Nanobody swaps against a Caldanaerobius DUF1657 protein

The nanobody (VHH) covered a helical surface of a DUF1657 domain-containing protein from Caldanaerobius, where charged and amide side chains surround a small nonpolar patch. Nothing was tested at the bench, so all structures and binding outcomes here are computed predictions.

Target sequence, possibly one domain of the protein: MTVKSDLEKAKIAAQSALANYADFGNKTEDQMAKQMFKQMEQDMQRHIDMLNNRLNYLNQKNELNQMQAAQQQQQQQQAKAQIKNNVLKD

Starting nanobody: QVQLVESGGGLVQPGRSLRLSCAASGYSLDDRLVAWYRQAPGKQRELVASILNEGFTNYADSVKGRFTISRDNGKNTVYLQMNSLKPEDTAVYYCNVGSYDYWGQGTQVTVSS

Modelled complex:
């Protein structure tokens, strides 16, 4: 939860930076600055990709954990029902 | 394989409109900066418009108020609506995902003078 929230905040920051660098690079007439902002834009895209990959992994892991928890809860309910039936046979 | 396919170009009279489409396959455009560039004969390729998402769009001064970039994430497609076309808009228009240097094949737009 906290890790996922931090990753989401980092992604928003990277998106904002990417958009700004793209805009700065398009508007400046300084060729050296143009090249610098283009590189910085590409750097932010790589950051967004890394963050998305990690967020996707965490989402998939969370879905698996939820499926496993539901299966364990179902198995525990079945085990409780079996124990209850054994006690009542008497 | 990643592909960007532009469409919607053609020959039109000044003052008319066209809508260009850039459809991606094998690659999601979500969270990507997608741009339209154009190149007229003998000139360098220039940025026309770009979109990262609804809150982050950018336009060349020469097209502001006439062109609108948008995206449809459900169709993995970016559009360029070109209104009030002028002969100076004549060029090959390219779709680009700049961060990974992905380019489409280009679509010709000719505005007869």
């Amino acid at each position: 939860m906290t890790v996922k929230s931090d990753l989401e905040k980092a992604k928003i920051a990277a998106q904002s930076a990417l958009a700004n660098y793209a805009d700065f690079g398009n508007k400046t007439e300084d060729q050296m600055a143009k090249q610098m902002f283009k590189q910085m834009e590409q750097d932010m895209q790589r950051h967004i990709d890394m963050l998305n990959n990690r967020l996707n992994y965490l989402n998939q892991k969370n879905e698996l954990n939820q499926m496993q928890a539901a299966q364990q809860q179902q198995q525990q309910q079945q085990a409780k029902a079996q124990i209850k039936n054994n006690v009542l046979k008497d | 394989q990643v592909q960007l396919v532009e469409s919607g170009g053609g020959l039109v009279q000044p003052g008319r409109s066209l809508r260009l489409s850039c459809a991606a396959s094998g690659y999601s455009l979500d969270d990507r900066l997608v741009a339209w560039y154009r190149q007229a004969p003998g000139k360098q390729r220039e940025l026309v418009a770009s979109i990262l998402n609804e809150g982050f769009t950018n336009y060349a001064d020469s097209v502001k108020g006439r062109f609108t970039i948008s995206r449809d994430n459900g169709k993995n497609t970016v559009y360029l609506q070109m209104n009030s076309l002028k002969p100076e808009d004549t060029a090959v228009y390219y779709c680009n995902v700049g961060s990974y240097d992905y380019w489409g094949q280009g679509t010709q737009v000719t505005v007869s003078s």

Numbering is sequential along each chain and follows no antibody scheme. The target contributed K11, Q15, S16, L18, A19, A22, D23 and N26 from one helical stretch, and E41, Q45, I48, D49 and N52 from another. All swaps were in the binder, and each mutant was made from the running best and compared with it, beginning with the starting nanobody.

Mutant 1 was D31E+G98P+Y100N. In CDR1, D31 formed a salt bridge with target K11 and hydrogen bonds to Q15, N52 and, through backbone, Q45. In CDR3, G98 grazed target K38 and Q42, while Y100 lay against Q45 and hydrogen-bonded to D49. Predicted binding was reduced, and no reliable pose emerged. The longer glutamate may have overshot its partners, or proline may have bent CDR3, but the swaps were not separated.

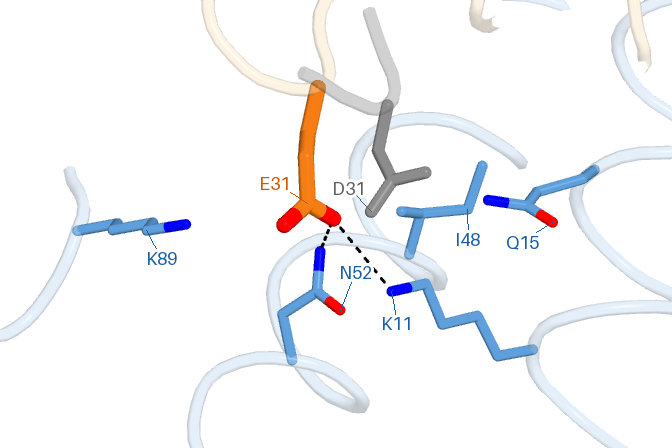
D31E near target K11, Q15, I48 and N52, with the old side chain gray, the new one orange and target residues blue. The close-ups each come from a single predicted structure, whose polar contacts are dashed; the text counts only contacts that most of the models share.

Mutant 2 was N58K, in CDR2, where the asparagine hydrogen-bonded to target D23. Predicted binding was essentially unchanged. The lysine formed a salt bridge with D23 but also came close to target K27, so repulsion may have offset the attraction.

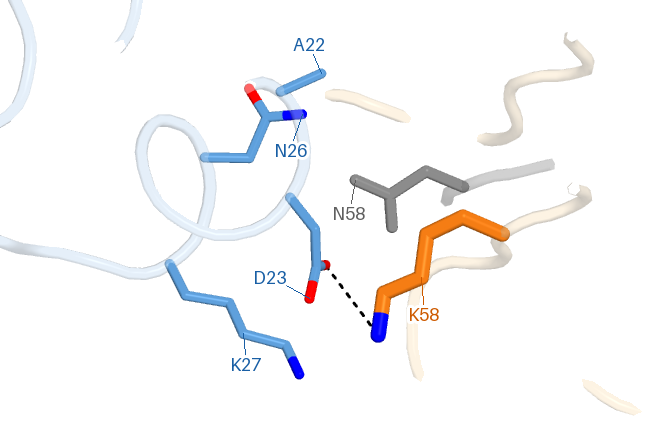
N58K with target D23, N26 and K27.

Mutant 3 combined R32M+S99T+Y100L. All three original residues rested on target Q45. R32 in CDR1 also formed a salt bridge with D49, S99 in CDR3 hydrogen-bonded to Q45, and Y100 to D49. The swaps reduced predicted binding and left the pose uncertain. Neither methionine nor leucine can pair with a carboxylate, so D49 plausibly lost its polar partners.

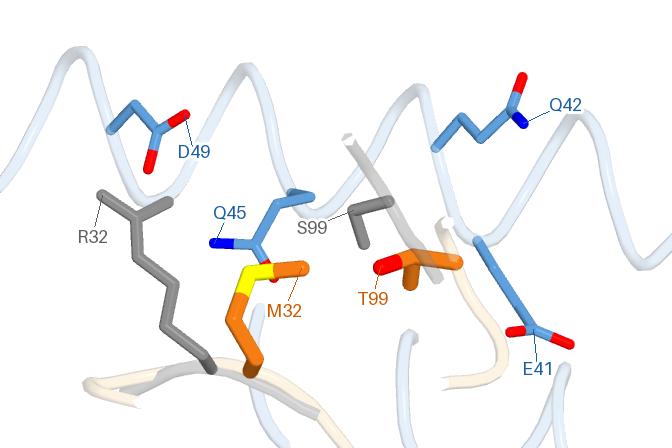
S99T and R32M with target E41, Q42, Q45 and D49.

Mutant 4 was R32K+F56L+Y100F. R32 and Y100 both engaged target Q45 and D49, and F56 in CDR2 covered Q15, S16 and A19. Predicted binding stayed about the same. K32 kept the salt bridge, L56 touched only Q15, F100 retained only the Q45 contact, and binder S99 gained a backbone hydrogen bond to target E41. Keeping a positive charge beside D49 may have made the tyrosine hydroxyl dispensable.

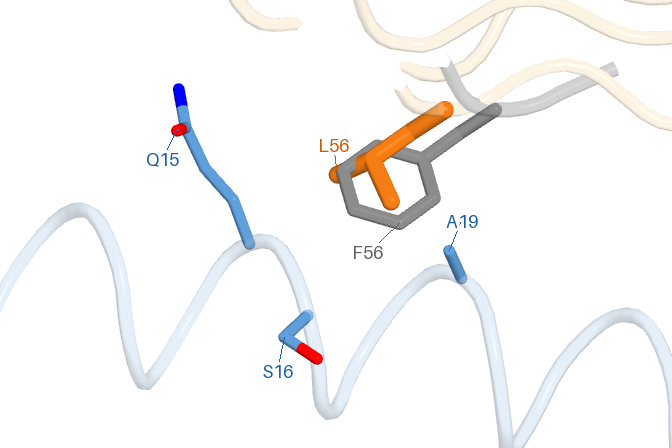
F56L with target Q15, S16 and A19.

Mutant 5, N58I, replaced the hydrogen-bond partner of target D23 with a nonpolar side chain. This left predicted binding largely unchanged. The isoleucine simply leaned on D23. Since asparagine, lysine and isoleucine fared alike, polar pairing here probably contributed little overall.

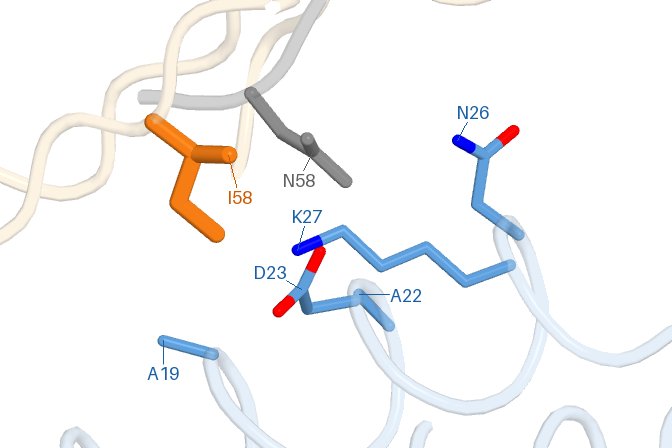
N58I with target A22, D23, N26 and K27.

Mutant 6 was F56T+S99A+Y100G. F56 spanned target Q15, S16 and A19, S99 hydrogen-bonded to Q45, and Y100 touched Q45 and D49. Predicted binding held steady. T56 only brushed A19, A99 still sat against Q45, and G100 had no lasting contact. Both aromatic rings and the serine hydroxyl therefore seemed expendable, at least in combination.

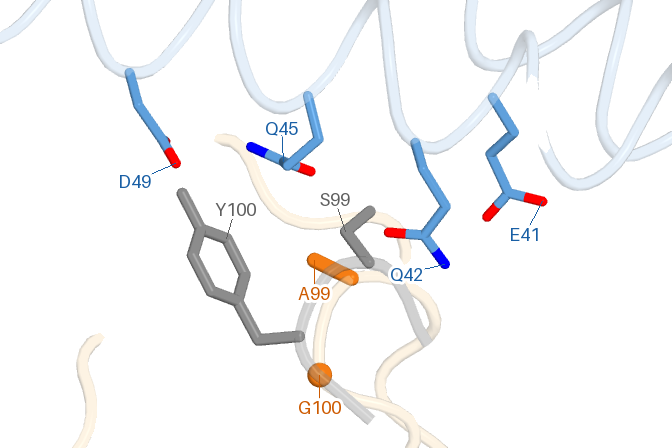
S99A and Y100G with target E41, Q42, Q45 and D49.

Mutant 7 was L33G, at the CDR1 leucine that rested against target L18. Predicted binding was reduced, and the nanobody could not be placed reliably. Glycine probably left the nonpolar L18 uncovered, and may also have loosened the loop carrying binder D31 and R32.

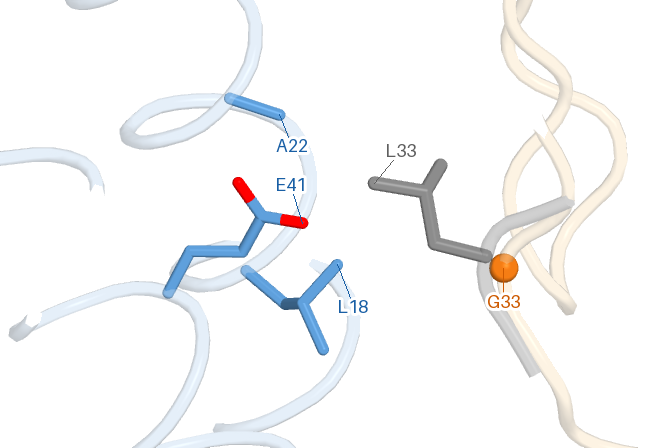
L33G overlaid on the earlier pose, with target L18, A22 and E41.

Mutant 8 combined N53L+F56Q+S99Y. In CDR2, N53 grazed target Q15 and F56 covered Q15, S16 and A19, while S99 hydrogen-bonded to Q45. The result was reduced predicted binding, without a dependable pose. Position 56 had tolerated other residues, so crowding by Y99 or the loss of the N53 amide seemed likelier causes, though neither was isolated.

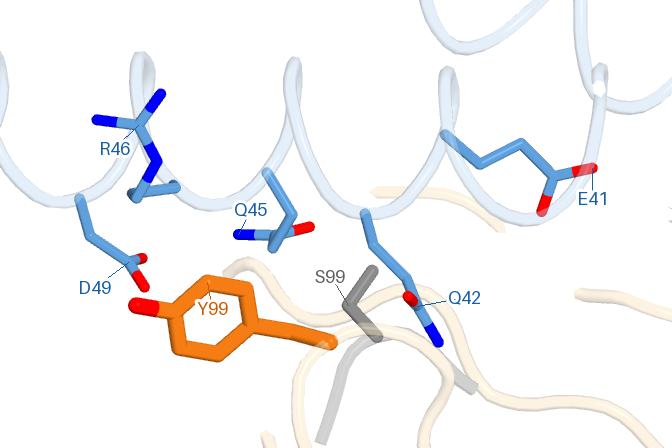
S99Y with target E41, Q42, Q45 and D49.

Mutant 9 was G98R, at the CDR3 glycine that only skimmed target K38 and Q42. Predicted binding improved, and this became the running best. The arginine lay along target E41 and formed a salt bridge with it, adding a backbone hydrogen bond to K38. Pairing with the glutamate apparently outweighed the nearby positive charge of K38.

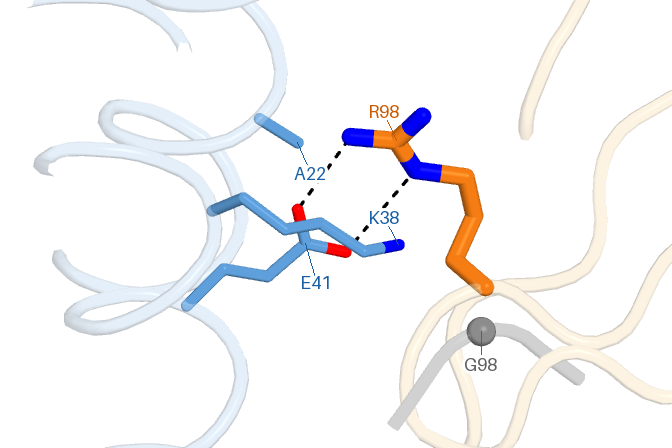
G98R with target A22, K38 and E41.

Mutant 10 was D31A+L52K+F56T. D31 held its polar network around target K11 and now also touched I48. L52, in CDR2, lay against target Q15, and F56 against Q15, S16 and A19. Predicted binding was sharply reduced, with no trustworthy pose. T56 had been tolerated in mutant 6, which points toward the lost D31 carboxylate or the new charge at position 52.

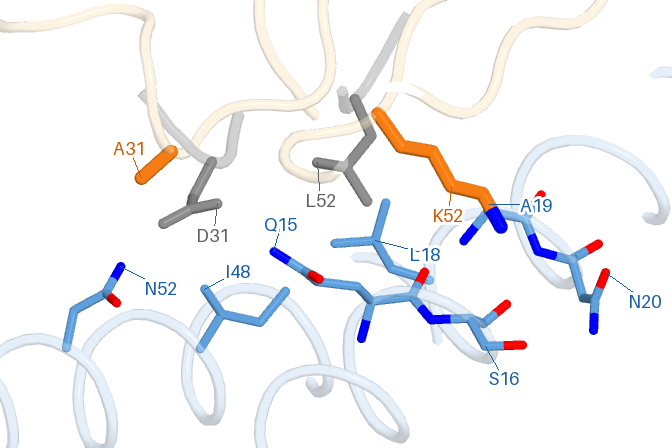
D31A and L52K overlaid on the earlier pose, with target Q15, L18, A19, I48 and N52.

Mutant 11, F56N, exchanged the ring over target Q15, S16 and A19 for a small amide. Predicted binding was improved, making this the running best. N56 touched only A19, and binder L52 now reached target L18. Binder N58 lost its hydrogen bond to D23, and R98 kept only its salt bridge to E41. CDR2 may have settled closer to the nonpolar patch, although the contacts do not fully explain the gain.

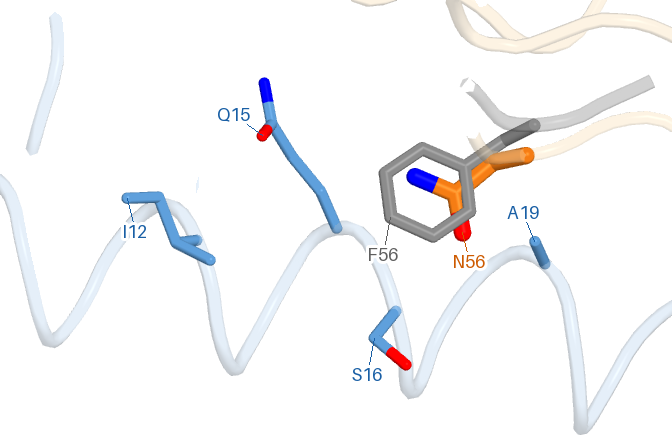
F56N with target I12, Q15, S16 and A19.

Mutant 12 was G55A+S99A+Y100D. G55 in CDR2 had no lasting target contact, S99 rested on target Q45, and Y100 by now only grazed D49. Together the swaps improved predicted binding, and all were carried into the running best. A99 still lay against Q45, while A55 and D100 made no persistent contact. The contacts offer no explanation, and no single swap can be credited.

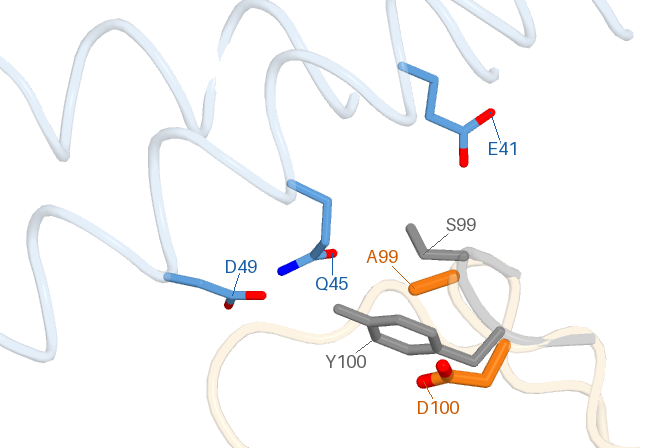
S99A and Y100D with target E41, Q45 and D49.

Mutant 13 was R98N, at the arginine that formed a salt bridge with target E41. Predicted binding was reduced. N98 lay against E41 and hydrogen-bonded to it, and new backbone hydrogen bonds linked N98 to target K38 and binder A99 to target Q42. These neutral contacts apparently could not replace the charge pair.

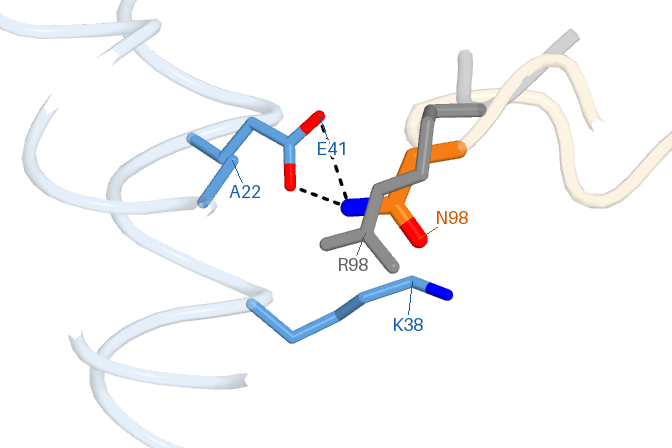
R98N with target A22, K38 and E41.

Mutant 14 combined R32P+L52Y+R98H. R32 and R98 paired with target D49 and E41 respectively, and L52 sat against Q15 and L18. Predicted binding was greatly reduced, and no convincing pose was found. Losing both arginines was a likely cause, though proline could also have distorted CDR1 and tyrosine could have crowded the leucine's site.

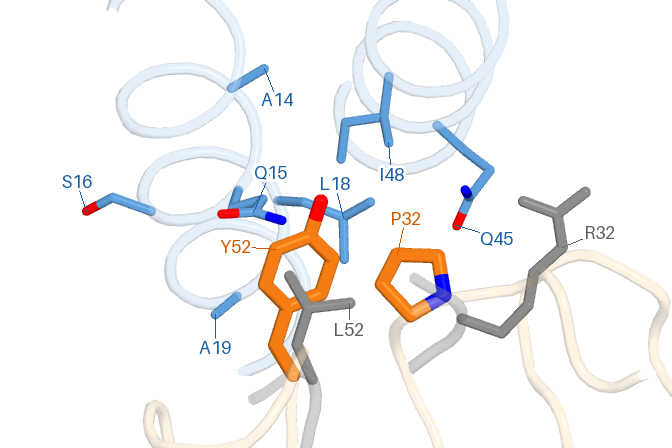
L52Y and R32P overlaid on the earlier pose, with target Q15, L18, A19 and Q45.

Mutant 15 was D31S+L33V+R98A. D31 engaged target K11, Q15, Q45, I48 and N52, L33 touched L18, and R98 paired with E41. A large reduction in predicted binding followed, with the placement unresolved. Each replacement was shorter and two removed charges, so several contacts probably weakened at once.

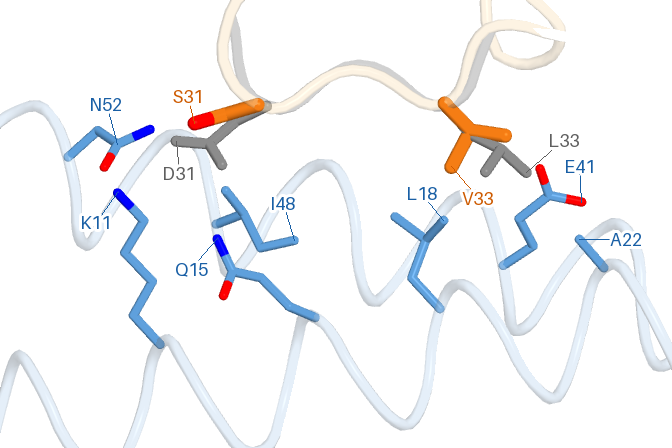
D31S and L33V overlaid on the earlier pose, with target K11, Q15, L18, E41 and N52.

Mutant 16 was R32Q, at the arginine lying across target Q45 and paired with D49. This one swap greatly reduced predicted binding. Q32 merely brushed Q45, the salt bridge was gone, and binder D31 lost its backbone hydrogen bond to Q45 and its contact with I48. Since lysine had been tolerated in mutant 4, a positive charge here probably helped seat CDR1.

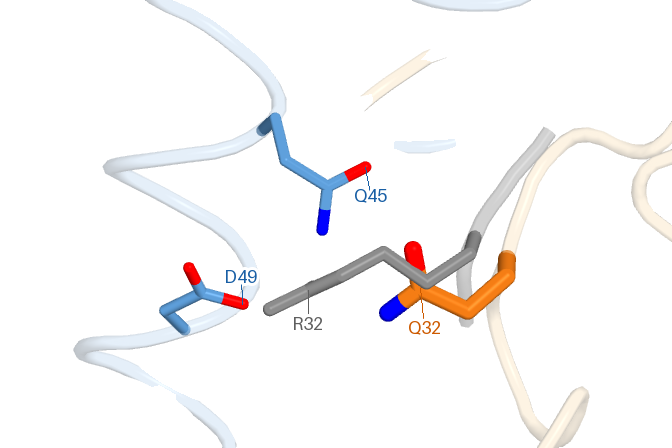
R32Q with target Q45 and D49.

Mutant 17 was D31N+L52G+R98Q. D31 and R98 formed salt bridges with target K11 and E41 respectively, and L52 covered Q15 and L18. Predicted binding was much reduced, and the pose was unreliable. Amides can hydrogen-bond but lack charge, and glycine offers no side chain for packing, so any of the three could have contributed.

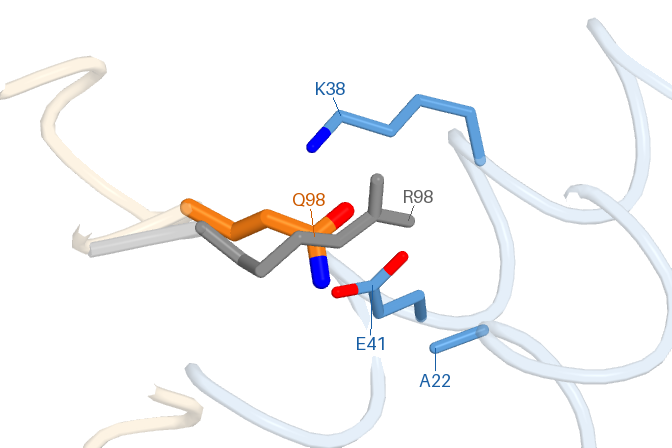
R98Q overlaid on the earlier pose, with target A22, K38 and E41.

Mutant 18 was L52S, at the leucine against target Q15 and L18. Predicted binding was steeply reduced, with no credible pose. Serine was probably too small and polar to cover L18. As lysine, tyrosine and glycine here had also appeared only in mutants that fared poorly, the site seemed to favor a medium-sized aliphatic side chain.

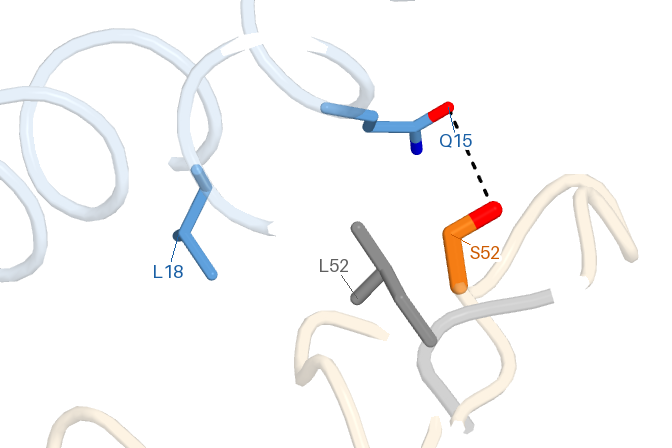
L52S with target Q15 and L18.

The overall best was mutant 12, carrying G55A+F56N+G98R+S99A+Y100D relative to the start. Its predicted binding was greatly improved over the starting nanobody, and its interface was modelled with confidence.

Final nanobody: QVQLVESGGGLVQPGRSLRLSCAASGYSLDDRLVAWYRQAPGKQRELVASILNEANTNYADSVKGRFTISRDNGKNTVYLQMNSLKPEDTAVYYCNVRADDYWGQGTQVTVSS

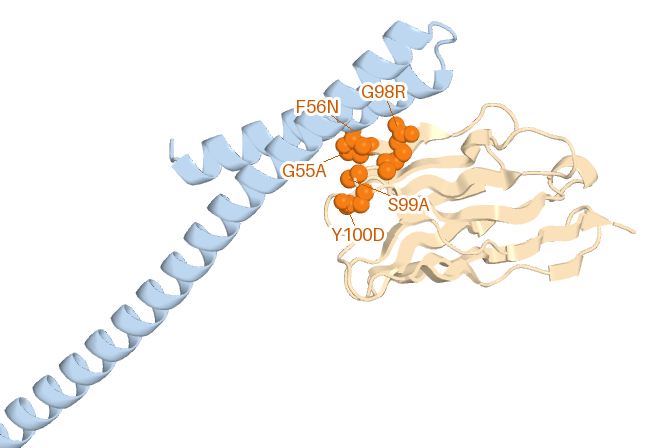
The whole final complex, with the target pale blue, the binder pale orange and side chains that differ from the start as orange spheres.

Against this target, the predictions favored nonpolar cover for L18, flanked by charge pairs. Binder positions 33 and 52 were best left as leucines. Position 32 needed a positive side chain, arginine or lysine, for target D49, and position 98 did best with arginine for target E41. Aspartate at 31, linking target K11, Q15, Q45 and N52, also appeared important, though it was never swapped alone.

Elsewhere the predictions were more permissive. Binder position 56 favored asparagine over phenylalanine beside target A19, position 58 accepted varied chemistry beside D23, a small residue sufficed at 99, and position 100 needed no aromatic ring. They argued against neutralizing the charges at 32 and 98, stripping the leucines down to glycine or serine and, less certainly, adding bulk at 99 or proline in the contacting loops.